Mutating a nanobody against an AsnC/Lrp ligand-binding domain

Target, a Bacillales transcription regulator protein containing an AsnC/Lrp ligand-binding domain: MYNLQAMDESGTIEGYTVKINRAKAGYKLLAFVLVVIDRTEQIPAFRAFVSDCAEVLECHHLAGEYDYLLKVLVEDTGELEKFLSHTLKSVPGVIRSNTMISLSSLKEKWNR

Starting nanobody, 121 residues: QVQLQESGGGLVQPGGSLRLSCAASGRIFSIGSMSWFRQAPGKEREFVAVAFSIGGRTFYADSVQGRFTVSRDDAKNTVYLQMNSLKPEDTAVYYCAIRQLLGRDSAEEYWGQGTQVTVSA

Structure prediction before any mutation:
């Protein structure tokens, strides 16, 4: 049980949002995209681009084979194709990506 | 089969301005992005600015935000970097790069030879 007032005053709470039924809002396709960036100097352009990209809900810097994981939400497979083939491939240094389409989301929890 | 030629570099006093150009020639299909990078003496190459084809979006390194403007002329396959309020810290070799889309599954990057920008009193 959280004390919301105390956590808000201390800055423990970073913000407020709502959870939206994404299918009812028209965004029916969720995908996870792993990305490899070729050169260190190309990373700032990638980070700036994904920060401004409305389709990208999350961007995580990874340890391991891939450098980044993107959570991507779009309307349909046509929009996903545009994102993968045009938007992402235009980013300097993107040399590899791997896309996994979410068939359903069984558990999504923001906090413990 | 793509050649990039930078021009417009030179010597300028602090507070001055320069405009760099980079023209792409050869076998051009679809240019997804055009970028500027720079390398100062004794430092690693760093990102400066990028102009994307999609949405006309541009992004800048924090160190140049508000002073530099990147733009592209797609009819000429040319990217520009307008550099205002130049500081000695902007002294570097400036490189352009393009990212060309060759179809659904591939893209290629091409880099120019660089043009020297020197900012000194």

The site on the target spans a helical stretch from Glu41 to Asp52, another from Ser85 to Ser90, and the loop from Val91 to Val94. The nanobody meets it with all three CDRs and some framework residues. Numbering runs sequentially along each chain and follows no antibody scheme.

All structures and binding effects here are predicted by computation, not measured in a lab. Each trial mutates the best design so far, called the parent, and is compared with it.

1. p.Glu109Asp, in CDR3, is predicted to strengthen binding. Glu109 hydrogen-bonds to target Gln42 and the Gly93 backbone, but lies near the like-charged Asp38. The shorter Asp keeps the Gly93 bond, leaves Gln42 and Asp38, and rests against target Pro92. Binder Arg99 also gains contact with target Val91. A closer fit to the loop or less repulsion may account for the gain. This becomes the parent.

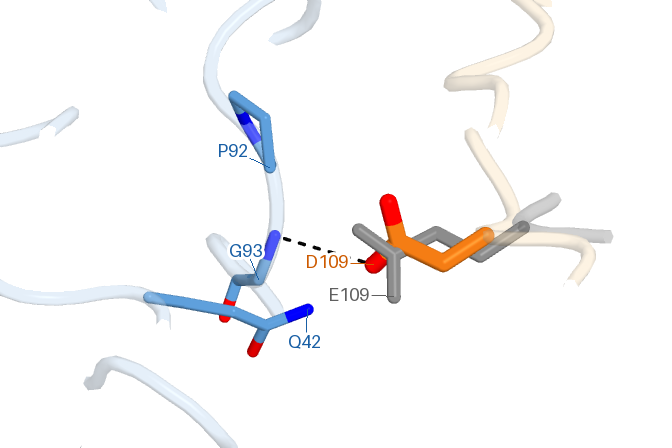
p.Glu109Asp beside target Gln42, Pro92 and Gly93, with the old side chain gray, the new one orange and target residues blue. Throughout, dashed lines are the polar contacts of just the one model drawn; the text follows the consensus of the predictions, so the two can differ.

2. p.Ser53Glu in CDR2 and p.Gly103Pro in CDR3 are together predicted to be helpful. Neither position holds a lasting contact with the target before or after, although binder Asp105 gains a hydrogen bond to target Ser85. Proline might stiffen CDR3, but the contacts do not establish a cause. Both mutations carry forward.

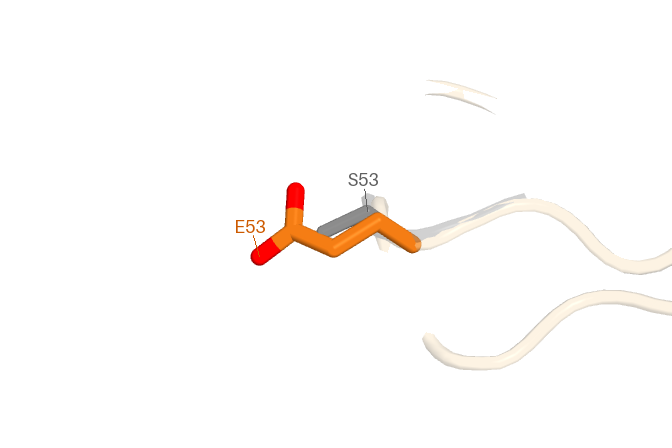
p.Ser53Glu, with no target residue near enough to draw.

3. p.Ser35Ala in CDR1 with p.Phe52Gln in CDR2 is predicted to weaken binding sharply. Position 35 only grazes target Pro92 either way. Phe52 lies against target Phe49, Ser90, Val91 and Pro92, whereas Gln hydrogen-bonds to Ser90 and the Thr87 backbone. Those bonds probably cannot repay the loss of a ring on a largely hydrophobic patch, though the two mutations are not separated. The parent stays.

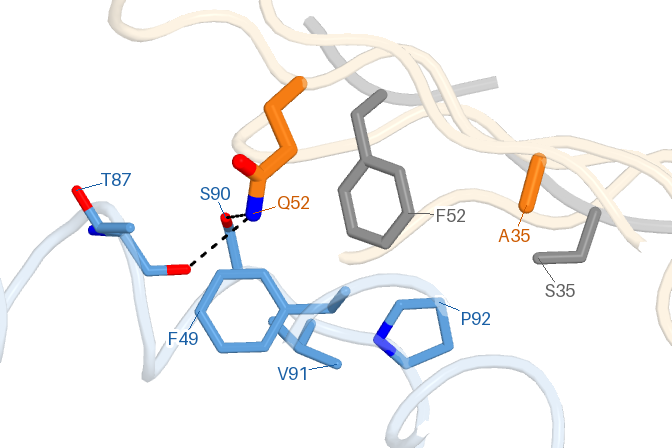
p.Phe52Gln and p.Ser35Ala with target Phe49, Thr87, Ser90, Val91 and Pro92.

4. Combining p.Ile54Asn in CDR2 with p.Arg99Val in CDR3 is predicted to be very damaging. Ile54 sits against target His86 and Thr87, while Asn just brushes His86. Arg99 hydrogen-bonds to the backbone of target Lys89, Val91 and Val94. Val still touches Ser90 and Pro92, but its side chain cannot donate hydrogen bonds. Either loss could contribute, and both mutations are dropped.

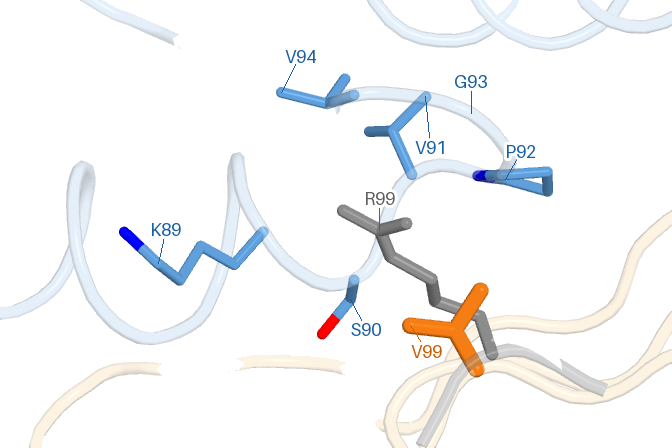
p.Arg99Val against the target stretch from Lys89 to Val94.

5. p.Phe59Met, in CDR2, is predicted to be harmful. Met reaches the same target residues as Phe, namely Ala48, Phe49 and Asp52, but binder Ser33, Val50 and Ile54 each lose some packing. A flat, rigid ring may cover this helix and support its neighbors better than a flexible chain does. Phe59 stays.

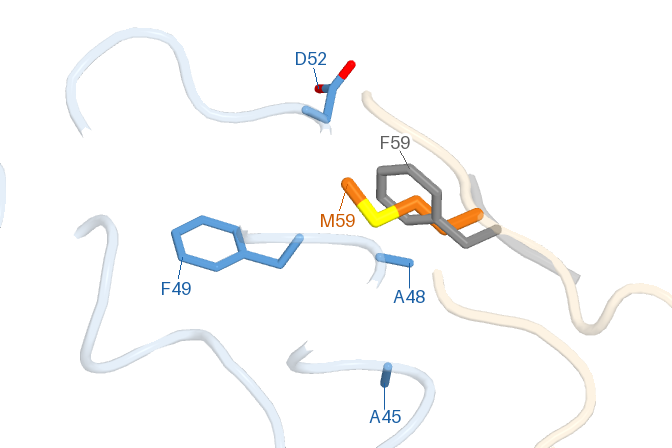
p.Phe59Met near target Ala45, Ala48, Phe49 and Asp52.

6. p.Ile54Val is predicted to be harmless. One carbon smaller, Val holds on to target His86 and lets go of Thr87. That extra reach seems to matter little. With no gain, the parent keeps Ile.

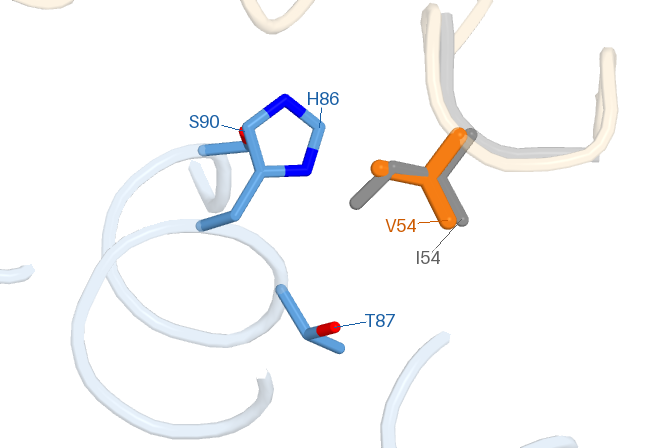
p.Ile54Val beside target His86, Thr87 and Ser90.

7. p.Ser33Ala in CDR1 plus p.Gly55Arg in CDR2 is predicted to be advantageous. Ala gives up serine's hydrogen bond to the target Ser90 backbone but stays against Pro92. Where Gly55 made no lasting contact, Arg forms a salt bridge with target Asp52, and binder Ile54 now reaches target Phe49. The added charge pair and the shifted packing are both plausible causes, and neither mutation can be credited alone. This is the new parent.

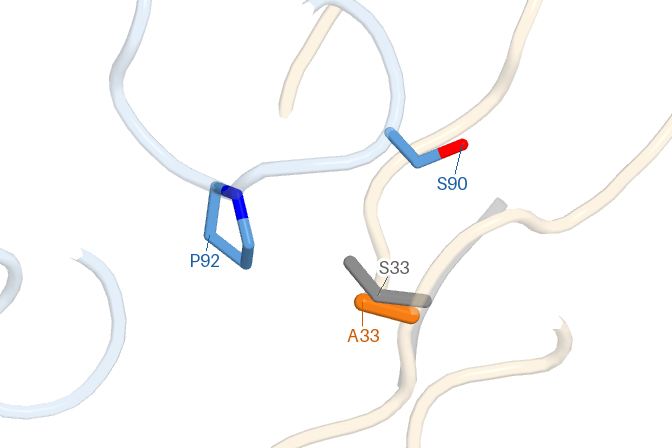
p.Ser33Ala with target Ser90 and Pro92.

8. With p.Arg55Leu and p.Phe59Tyr, binding is predicted to stay about the same. Leu55 does not engage the target, and the salt bridges from binder positions 55 and 57 to target Asp52 both disappear. Tyr59 preserves the ring's contacts and adds a hydrogen bond to Asp52, while binder Arg57 bonds to that residue's backbone. Either these bonds compensate or the salt bridges are worth little. The parent is unchanged.

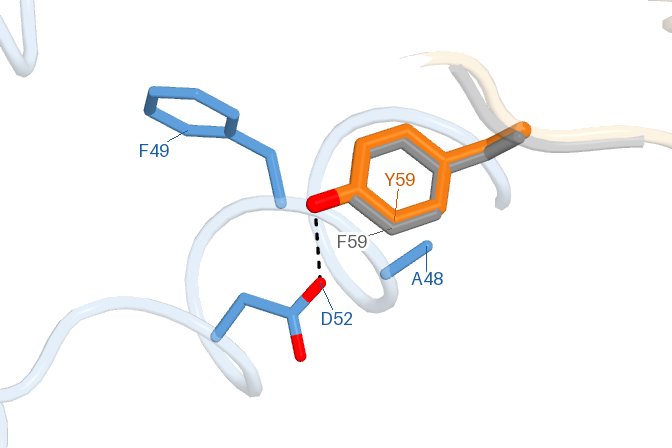
p.Phe59Tyr over target Ala48, Phe49 and Asp52.

9. The CDR3 pair p.Arg99His and p.Leu101Gln is predicted to weaken binding greatly. His retains the backbone bond to target Lys89 but loses those to Val91 and Val94, probably because it lacks arginine's length and spread of donors. Gln101 trades leucine's contacts with target His86 and Lys89 for Ser90. Binder Arg55 and Asp105 also lose their hold on target Asp52 and Ser85, respectively. Neither mutation is kept.

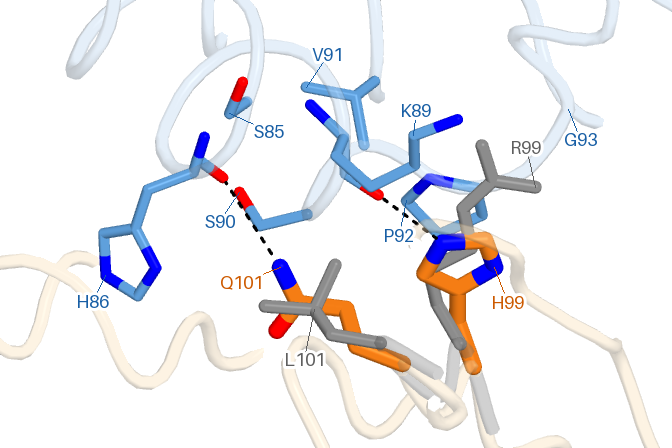
p.Arg99His and p.Leu101Gln among target His86 and Lys89 through Gly93.

10. p.Leu101Met is predicted to be tolerated. Met covers target His86 and Lys89 as Leu does and extends to Ser90, while binder Asp105 loses some packing with target Ser85. One nonpolar chain apparently serves about as well as the other, so Leu101 remains.

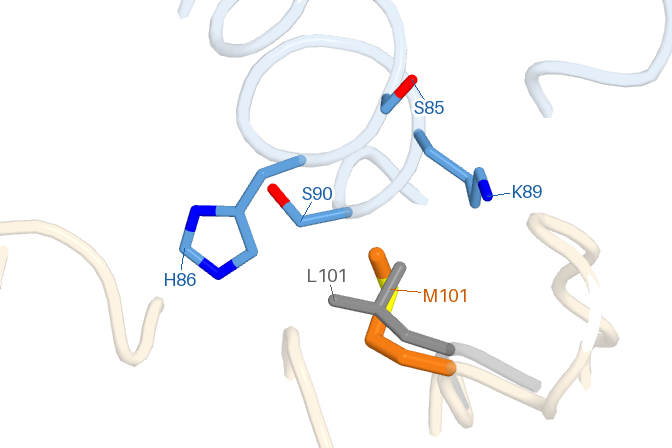
p.Leu101Met near target Ser85, His86, Lys89 and Ser90.

11. p.Ser35Arg is predicted to be severely damaging. Ser35 makes only glancing contact with target Pro92, and with Arg there the complex cannot be modelled reliably, so no new contacts can be described. A long, charged side chain may simply have no room beneath the target loop. The parent stands.

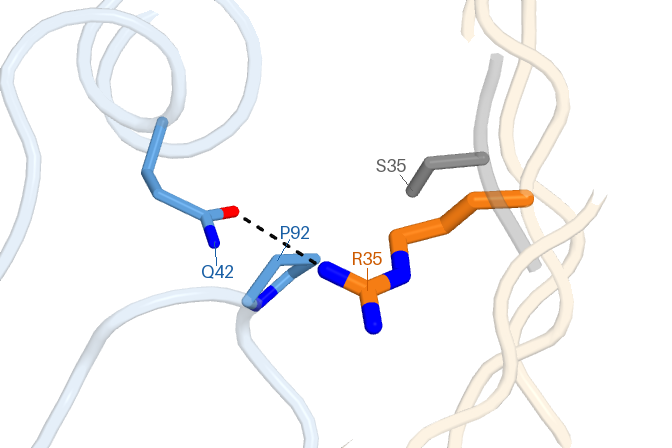
p.Ser35Arg with target Gln42 and Pro92.

12. p.Ile54Val with p.Arg57Ser, both in CDR2, is predicted to be neutral. Val keeps target Phe49 and Thr87 but loses His86, to which binder Glu53 now hydrogen-bonds. Ser57 replaces the salt bridge to target Asp52 with a hydrogen bond. Smaller side chains seem adequate at both positions, but the pair is not adopted.

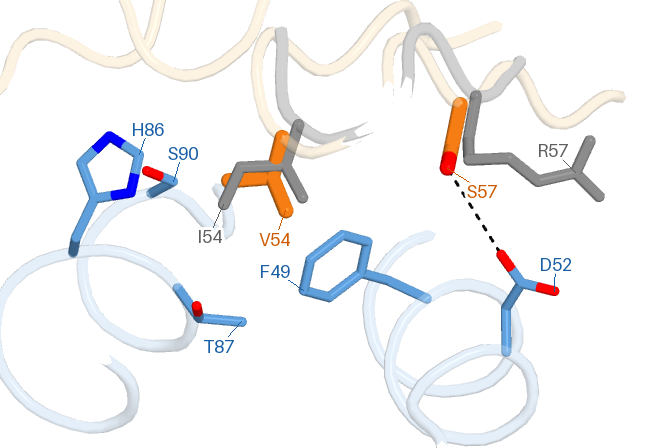
p.Ile54Val and p.Arg57Ser facing target Phe49, Asp52, His86 and Thr87.

13. In CDR3, p.Leu101Val and p.Asp105Leu are predicted to be harmless together. Val101 stays on target Lys89 and swaps His86 for Ser90. Leu105 touches target Ser85 but cannot make aspartate's hydrogen bond, which suggests that bond is dispensable. The parent is retained.

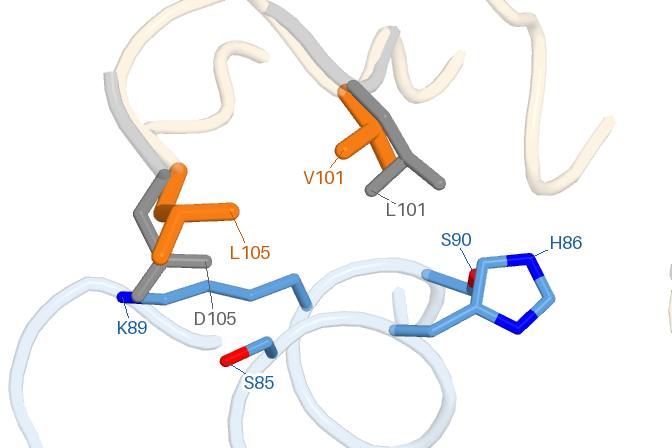
p.Leu101Val and p.Asp105Leu beside target Ser85, His86, Lys89 and Ser90.

14. p.Gly32Gln in CDR1 with p.Asp109Glu is predicted to make little difference. Gln32 turns a faint contact with target Ser90 into packing and a hydrogen bond. Glu109 regains target Gln42 and keeps Pro92 and Gly93, while binder Asp105 loses target Ser85. Unlike in the starting design, this Glu touches Pro92 and is not seen near Asp38. That placement, or help from Gln32, could explain why reversing trial 1 has no evident cost. Neither mutation carries forward.

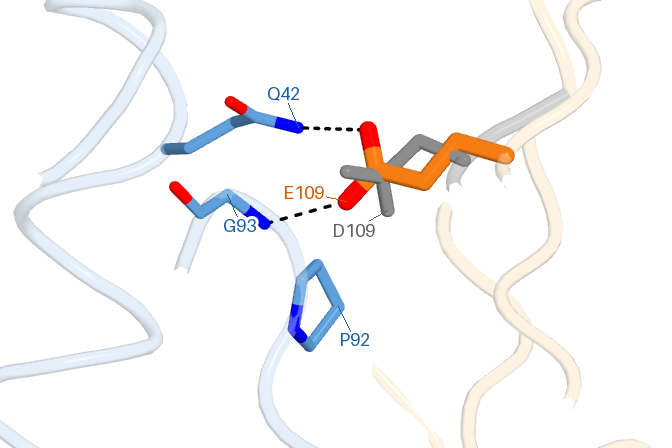
p.Asp109Glu next to target Gln42, Pro92 and Gly93.

15. p.Asp105Asn is predicted to leave binding essentially unchanged. The amide touches and hydrogen-bonds to target Ser85 just as the carboxylate does, so a negative charge appears unnecessary here. The parent keeps Asp105.

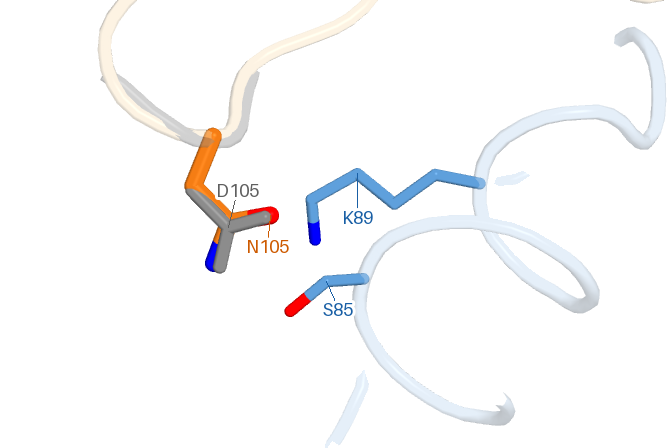
p.Asp105Asn near target Ser85 and Lys89.

16. p.Phe52Leu with p.Arg99Leu is predicted to be highly harmful. In the parent, Phe52 covers target Phe49, Val91 and Pro92, and Arg99 bonds to the backbone alongside. The double mutant yields no trustworthy model of the complex. Leucine offers neither a broad ring nor side-chain donors, so hydrophobicity alone seems insufficient for at least one of these positions. Both mutations are discarded.

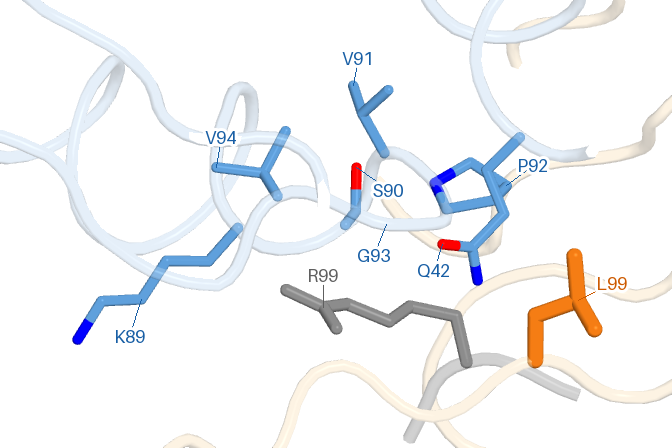
p.Arg99Leu with target Gln42 and Lys89 through Val94.

17. p.Arg57Ala with p.Asp105Glu is predicted to be tolerated. Ala57 loses the salt bridge and hardly reaches target Asp52. Glu105 maintains the hydrogen bond to target Ser85, though it approaches the like-charged Glu81. As in trials 8 and 12, the Arg57 salt bridge looks expendable. The parent again stays.

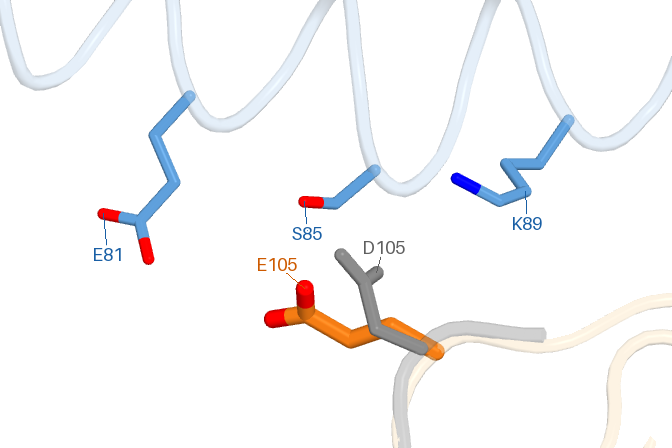
p.Asp105Glu near target Glu81, Ser85 and Lys89.

18. p.Phe52Asn with p.Phe59Tyr is predicted to weaken binding substantially. Asn52 loses target Val91 and Pro92 and only skims Phe49, while binder Ile54 and Arg55 lose target Phe49 and Asp52, respectively. Tyr59 makes the same contacts as in trial 8, where it was tolerated alongside another mutation. The missing ring at position 52 is therefore the likelier cause. The pair is dropped.

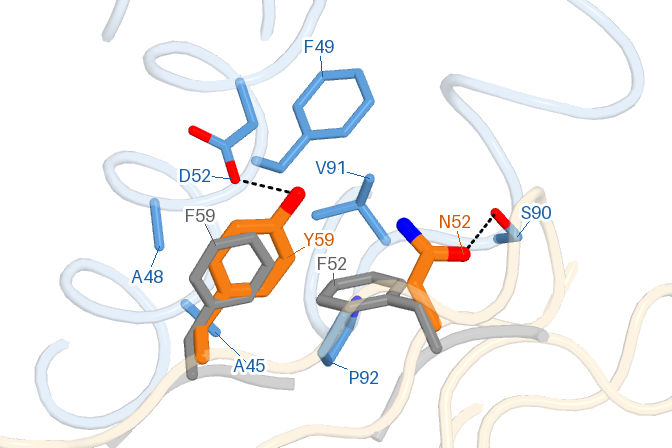
p.Phe59Tyr and p.Phe52Asn against target Ala48, Phe49, Asp52, Val91 and Pro92.

The best design overall comes from trial 7 and carries p.Ser33Ala, p.Ser53Glu, p.Gly55Arg, p.Gly103Pro and p.Glu109Asp. It is predicted to bind far better than the start, and its interface is modelled with confidence.

Final nanobody: QVQLQESGGGLVQPGGSLRLSCAASGRIFSIGAMSWFRQAPGKEREFVAVAFEIRGRTFYADSVQGRFTVSRDDAKNTVYLQMNSLKPEDTAVYYCAIRQLLPRDSAEDYWGQGTQVTVSA

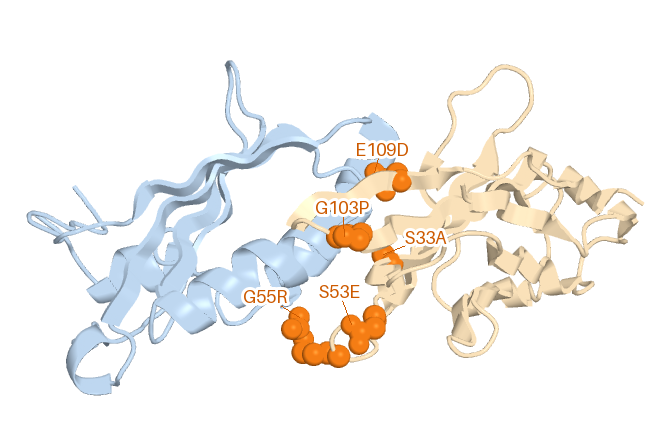
The final complex, with the target pale blue, the binder pale orange and side chains that differ from the start as orange spheres.

So what does this target want? The predictions favor a binder with Phe52 on the hydrophobic patch of target Phe49, Val91 and Pro92, and with Arg99 donating hydrogen bonds to the backbone of target Lys89, Val91 and Val94. Every design that replaces either fares far worse, although each also carries a second mutation. Binder position 59 favors an aromatic ring over the target helix at Ala48 and Phe49, and Asp109 suits the target loop at Pro92 and Gly93, with Glu tolerated in one pairing. Framework Phe37, Arg45 and Phe47 meet the target between Glu41 and Ala45, but their importance is untested.

Elsewhere the binder has more freedom. Position 54 accepts Ile or Val, and position 101 accepts Leu, Met or Val, while polar residues at either appear only in much poorer double mutants. Positions 57 and 105 take varied side chains, and salt bridges to target Asp52 seem replaceable.

The predictions argue against a bulky, charged residue at binder position 35, smaller or polar substitutes for Phe52, a flexible chain in place of the ring at 59, and anything at 99 that cannot match arginine's reach to the target backbone.